Mutations of a nanobody designed against a Listeria transcriptional regulator

The target was a transcriptional regulator from Listeria monocytogenes, possibly a single domain of it: NIRIDFSIHTLPIKVTILSTISNETAVFDFMRYFSSYYNLEILNQVDPVVDLYISDFSVSPEVLTSLRINQPIIYVNTRWLESDYVKINDNLAKIARKKFIANKKD

The starting nanobody, numbered sequentially along its chain, was: QVQLQESGGGLVQAGGSLRLSCAASGNSESRNLLGWYRQAPGKEREFVAAITSGGVIAYADSVKGRFTISRDNAKNTVYLQMNSLKPEDTAVYYCASILYDYWGQGTQVTVSS

Computed backbone of the complex, before any changes:
Amino acid sequence: NIRIDFSIHTLPIKVTILSTISNETAVFDFMRYFSSYYNLEILNQVDPVVDLYISDFSVSPEVLTSLRINQPIIYVNTRWLESDYVKINDNLAKIARKKFIANKKD
Amino acid sequence: QVQLQESGGGLVQAGGSLRLSCAASGNSESRNLLGWYRQAPGKEREFVAAITSGGVIAYADSVKGRFTISRDNAKNTVYLQMNSLKPEDTAVYYCASILYDYWGQGTQVTVSS
Repeated sequence: NIRIDFSIHTLPIKVTILSTISNETAVFDFMRYFSSYYNLEILNQVDPVVDLYISDFSVSPEVLTSLRINQPIIYVNTRWLESDYVKINDNLAKIARKKFIANKKD
Repeated sequence: QVQLQESGGGLVQAGGSLRLSCAASGNSESRNLLGWYRQAPGKEREFVAAITSGGVIAYADSVKGRFTISRDNAKNTVYLQMNSLKPEDTAVYYCASILYDYWGQGTQVTVSS
């Protein structure tokens, strides 16, 4: 499989991290790991423009509806394991490909 | 479990400001997502704002830009700063531990024209 570098030529992927620990720490670790591979914009809020939510705590469907979260949300451990980083990467790659394809059709 | 104590409600003229406080006690999991709902007479309770223990914020469209939610983790207290108040903001405001469906007793906010 050919890997495309999305960091230069795609619209930013907008990510909100819902964390039980300091959001600064979670955001720092996220950006340290992923910013060389993806064009990323971190939001500190729930917003319709968010492409992906990452959460270290469970959120029921009823609560998601109340908060108007309709976008993908993935669940990770409080201390992110290697498997969490793989899961995050897989979702970021899917979103990046969708954004790349959408830009070419315009 | 969790106890939620609201304060800061009252009567204010349109265009004015109020700051609501909610002291939350209990286990850390019940405080992971705290927020505010409001209910006007004859209407269903509606979401206003929420904040995670890590500081990530959500607002209802009707209050975005006018209301600010914040928290002080050292005091286990959540605040709702309400600016540019309108008569339609008149309601009982409830502090909530949203993931666990715990509610405070409510505090009345009345905005006169």

All structures were predicted, and every effect on binding was a computational judgment of the interface rather than a measurement.

The first variant was Ala50Ile+Thr52Ile, in the nanobody's CDR2 loop. Ala50 had grazed target Leu67, and Thr52 had grazed target Leu18, Ser19 and Phe57. Judged against the starting sequence, which served as the working design, the pair conferred diminished predicted binding. No reliable pose emerged. The added bulk may have crowded the interface, but the two effects could not be separated.

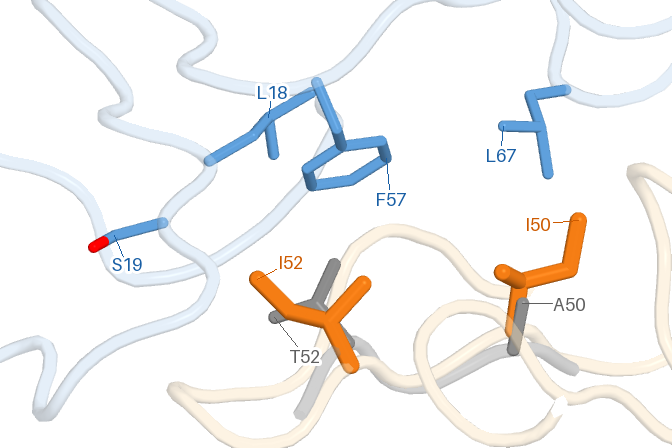
Ala50Ile+Thr52Ile overlaid on the earlier pose near target Leu18, Ser19, Phe57 and Leu67, with old side chains gray, new ones orange and target residues blue. Dashes in these pictures mark polar contacts in a single prediction; the text counts only contacts that most of the models share.

Gly54Val altered a CDR2 residue that formed a backbone-to-backbone hydrogen bond with target Ser19. Predicted engagement of the target waned, and the nanobody could not be placed with confidence. Valine branches close to the backbone and may have disfavored the loop shape needed for that bond.

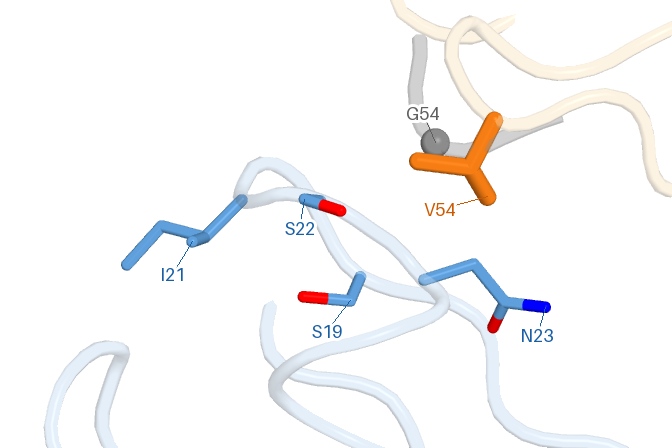
Gly54Val near target Ser19, Ile21, Ser22 and Asn23.

Gly55Val+Ala58Gln changed two more CDR2 residues. Gly55 had made slight contact with target Asn44, and Ala58 had rested against target Val46. Per the model, binding moved downward relative to the working design, and the pose was uncertain. Valine could have strained the loop, or the longer, polar glutamine could have fitted poorly against Val46.

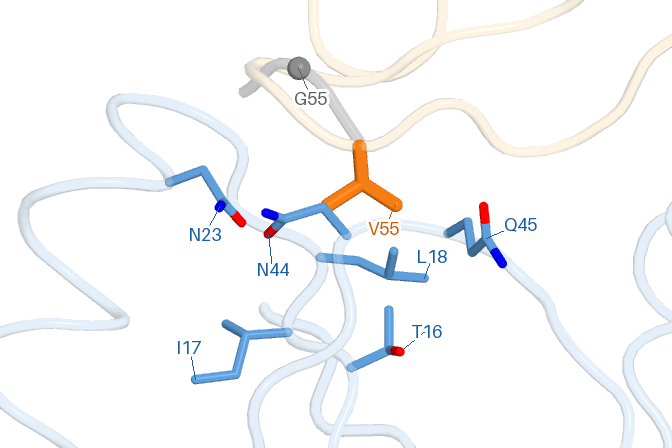
Gly55Val near target Thr16, Ile17, Leu18, Asn23, Asn44 and Gln45.

Asn32Arg lengthened a CDR1 side chain that had only brushed target Thr20 and Phe57. Judged against the working design, it conferred essentially no change in predicted binding, and it was not retained. Arginine packed against both residues, but the cost of restraining a long, flexible side chain may have offset the closer contact.

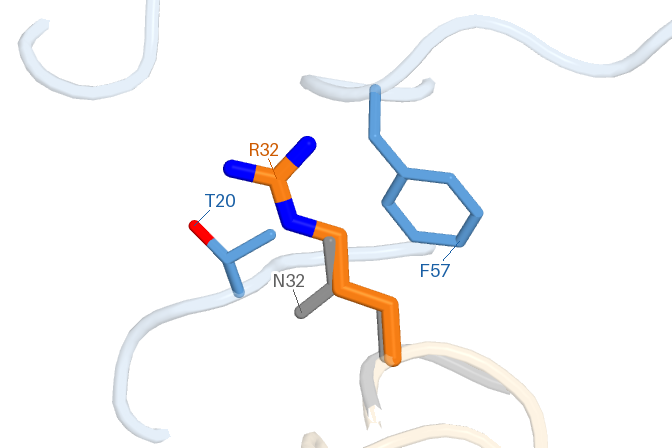
Asn32Arg beside target Thr20 and Phe57.

Thr52Glu introduced a negative charge where threonine had lightly touched target Leu18, Ser19 and Phe57. Modelled engagement weakened, with no dependable pose. A carboxylate would be costly to bury beside leucine and phenylalanine, and glutamate, like the earlier isoleucine, may also have been too large.

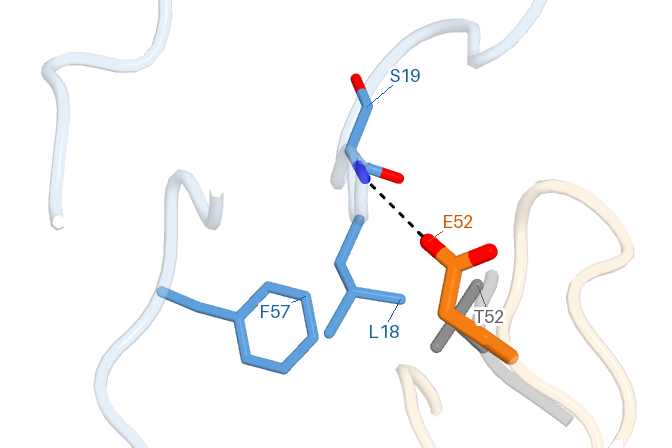
Thr52Glu beside target Leu18, Ser19 and Phe57.

Val56Tyr replaced a CDR2 side chain nestled among target Thr16, Leu18, Asn44 and Gln45. Computed binding moved downward, and the model did not settle on a placement. The site probably suited compact valine and left too little room for an aromatic ring.

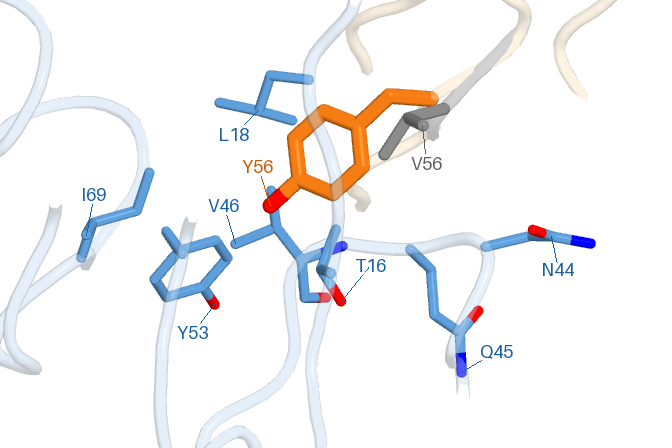
Val56Tyr overlaid on the earlier pose, with target Thr16, Leu18, Asn44, Gln45 and Val46 among the residues drawn.

Leu33Gln changed a CDR1 residue in marginal contact with target Val63 and Leu67. Compared with the working design, it conferred poorer predicted binding and gave no trustworthy pose. Such faint contacts hardly explained the loss, although leucine may have shielded this hydrophobic patch or supported the nanobody's own loops.

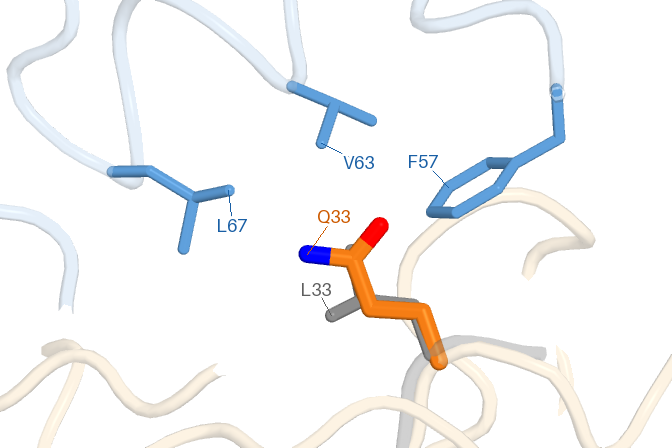
Leu33Gln overlaid on the earlier pose near target Phe57, Val63 and Leu67.

Ile98Leu exchanged isomers in CDR3, where isoleucine had packed against target Val63. Predicted engagement intensified, and this variant became the working design. Leu98 kept the contact with Val63, while the nanobody's Leu99 lost its own and its Asn32 settled against target Thr20. Moving the branch point farther from the backbone may have let the nanobody seat more comfortably on the helix carrying Val63.

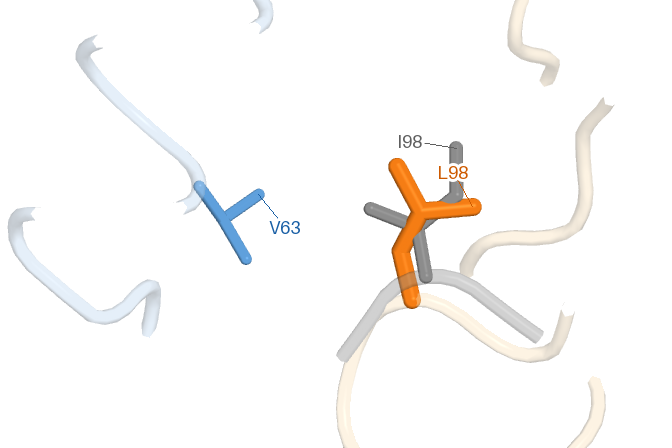
Ile98Leu beside target Val63.

Gly54Ser, made on the Leu98 background, added a small polar side chain to the residue whose backbone bonded to target Ser19. Per the model, binding fell sharply, and no reliable pose remained. Serine may have sacrificed glycine's conformational freedom without reaching partners that could repay the cost.

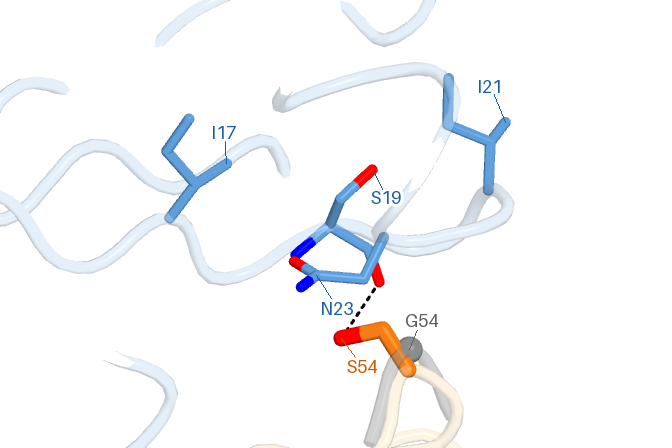
Gly54Ser near target Ile17, Ser19, Ile21 and Asn23.

Val56His+Leu99Trp placed rings in CDR2 and CDR3. Val56 had packed against target Thr16, Leu18, Asn44 and Gln45, and Leu99 against target Phe57. Judged against the working design, the pair conferred greatly diminished predicted binding, and its placement was uncertain. Histidine may have crowded the site as tyrosine apparently had, but the contribution of tryptophan was unresolved.

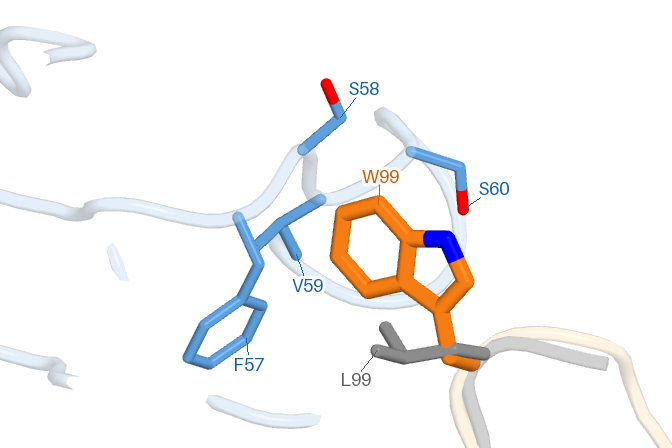
Leu99Trp overlaid on the earlier pose near target Phe57, Ser58, Val59 and Ser60.

Gly54Asp put an acidic group at the backbone contact with target Ser19. Modelled engagement waned steeply, and the complex had no well-defined arrangement. Aspartate's charged side chain cannot donate hydrogen bonds, so it would be a poor partner for any nearby backbone carbonyls of the target.

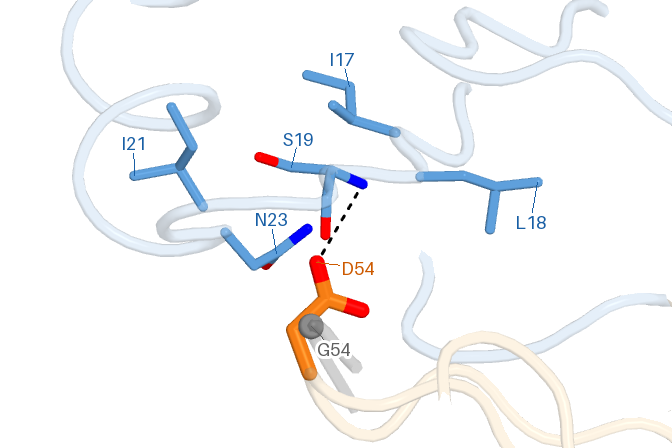
Gly54Asp near target Ile17, Leu18, Ser19, Ile21 and Asn23.

Asn32Gly removed the side chain that had come to rest against target Thr20. Computed binding dropped far below that of the working design, with no credible pose. Because arginine had been tolerated, the position seemed to need a side chain, whether to touch the target or to keep CDR1 from becoming too flexible.

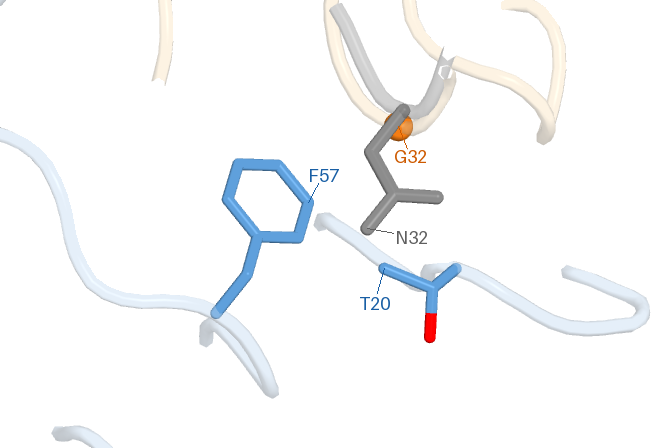
Asn32Gly beside target Thr20 and Phe57.

Ser53Asp replaced a CDR2 serine that hydrogen-bonded to the backbone of target Thr20. Relative to the working design, it conferred reduced predicted binding, and the pose was unreliable. Pressing a negative charge against this target loop, at the expense of its surrounding water, was a plausible cause.

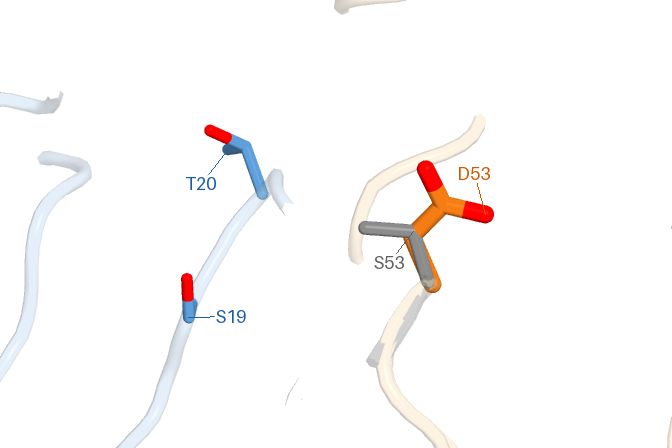
Ser53Asp beside target Ser19 and Thr20.

Gly55Arg+Ile57Thr altered two CDR2 residues. Gly55 had skimmed target Asn44, and Ile57 had formed backbone-to-backbone hydrogen bonds with target Asn44 and Val46. Predicted engagement persisted about unchanged, and the pair was not carried forward. Arg55 likewise only skimmed Asn44, and Thr57 kept both bonds. Arginine probably pointed toward solvent, while threonine, branched like isoleucine, could support the same extended backbone.

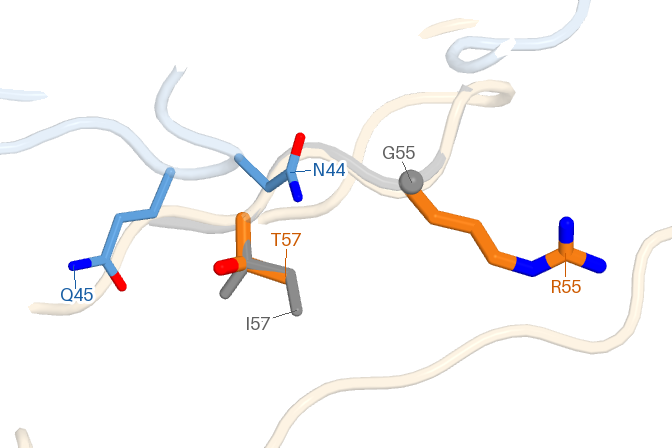
Gly55Arg+Ile57Thr near target Asn44 and Gln45.

Val56Tyr was then examined on the Leu98 background, where valine still lay among target Thr16, Leu18, Asn44 and Gln45. Per the model, binding moved far downward, again without a dependable pose. The change in CDR3 had apparently done nothing to make room for a ring here.

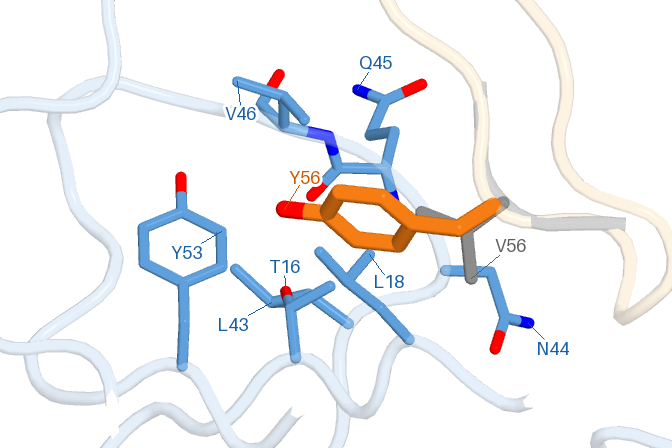
Val56Tyr overlaid on the earlier pose, with target Thr16, Leu18, Asn44, Gln45 and Val46 among the residues drawn.

Gly54Leu introduced a hydrophobic side chain at the backbone contact with target Ser19. Judged against the working design, it conferred much weaker predicted binding, and the nanobody's position was unresolved. Like valine, leucine would have covered polar groups on the target without offering them hydrogen bonds.

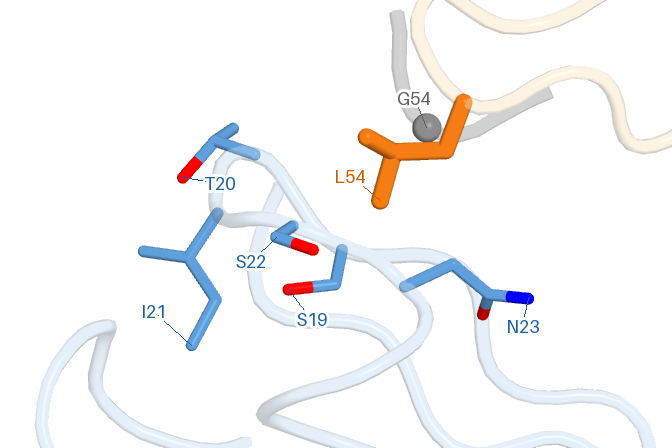
Gly54Leu near target Ser19, Thr20, Ile21, Ser22 and Asn23.

Gly54Asn put a neutral amide on the same residue, until then bonded to target Ser19 through its backbone. Predicted engagement intensified greatly, and the variant became the working design. Asn54 kept that bond, added hydrogen bonds to the backbone of target Ile17 and Ser19 and to target Asn23, and packed against Leu18, Ser19 and Asn23. Elsewhere, the nanobody's Asn32 and Thr52 packed against target Phe57, with Asn32 leaving Thr20. Its Ser53 switched its hydrogen bond from the Thr20 backbone to that of Ser19, and its framework Tyr37 lost a hydrogen bond to target Ser66.

The amide probably explained the gain, since it can both donate and accept hydrogen bonds. Serine was shorter, aspartate had the shape but no side-chain donor, and valine and leucine had no polar group. Asparagine also adopts glycine-like turn conformations more readily than most residues.

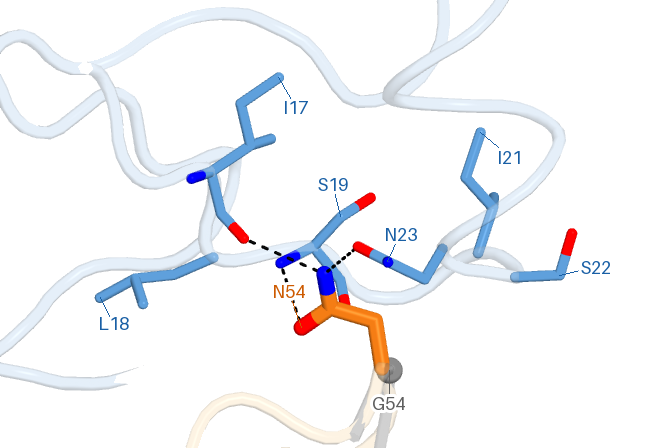
Gly54Asn beside target Ile17, Leu18, Ser19, Ile21, Ser22 and Asn23.

Ser53Val+Ile57Thr was built on the design carrying Asn54 and Leu98. Ser53 had hydrogen-bonded to the backbone of target Ser19, and Ile57 had paired its backbone with target Asn44 and Val46. Computed binding moved upward, and both mutations were kept. Val53 packed against target Thr20 and Thr57 preserved the backbone pairing, while Asn54 lost its backbone-to-backbone bond to Ser19 but retained its side-chain bonds. Nonpolar contact with Thr20 may have outweighed the lost hydrogen bonds, consistent with the poor showing of aspartate at position 53, although neither mutation was examined alone.

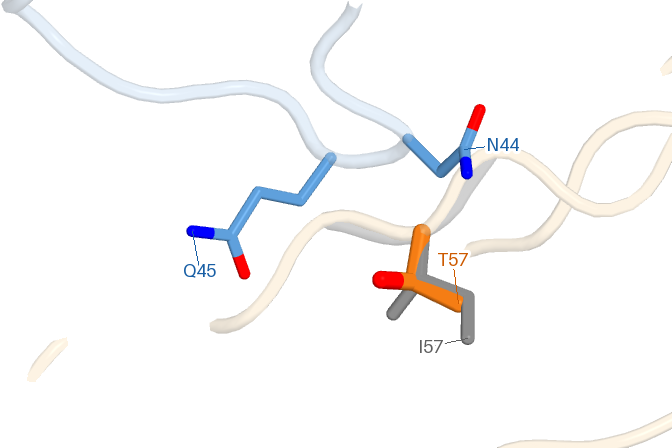
Ile57Thr near target Asn44 and Gln45.

The best design overall carried Ser53Val+Gly54Asn+Ile57Thr+Ile98Leu. It had a confidently modelled interface and was predicted to bind far better than the starting nanobody.

Its sequence was: QVQLQESGGGLVQAGGSLRLSCAASGNSESRNLLGWYRQAPGKEREFVAAITVNGVTAYADSVKGRFTISRDNAKNTVYLQMNSLKPEDTAVYYCASLLYDYWGQGTQVTVSS

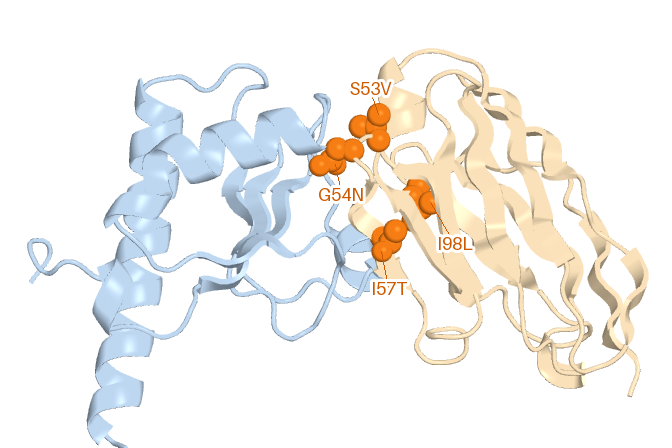
The final complex, with the target pale blue, the nanobody pale orange and the side chains that differ from the start as orange spheres.

Taken together, the predictions favored an interface centered on CDR2. Position 54 called for asparagine, whose amide bonded to target Ile17, Ser19 and Asn23. Position 56 favored compact, nonpolar valine among target Thr16, Leu18, Asn44 and Gln45. Position 57 bound target Asn44 and Val46 through its backbone and accommodated isoleucine or threonine. Small side chains completed this surface, with the nanobody's Thr52, Val53 and Ala58 against target Phe57, Thr20 and Val46, respectively.

Outside CDR2, the predictions favored leucine over isoleucine at position 98, against target Val63, and an asparagine or arginine at position 32, near target Thr20 and Phe57. The nanobody's Leu99 covered target Phe57 and Val59. In its framework, Phe47 packed against target Leu67 and Asp61 formed a salt bridge with target Arg68, although neither was varied.

The predictions argued against acidic residues at positions 52 to 54, serine or aliphatic side chains at 54, an aromatic ring at 56, glycine at 32 and glutamine at 33. Added bulk at 50, 58 and 99 and valine at 55 were also suspect, but appeared only alongside other mutations. Overall, the modelled target preferred closely fitted side chains and well-matched hydrogen-bonding groups to greater size.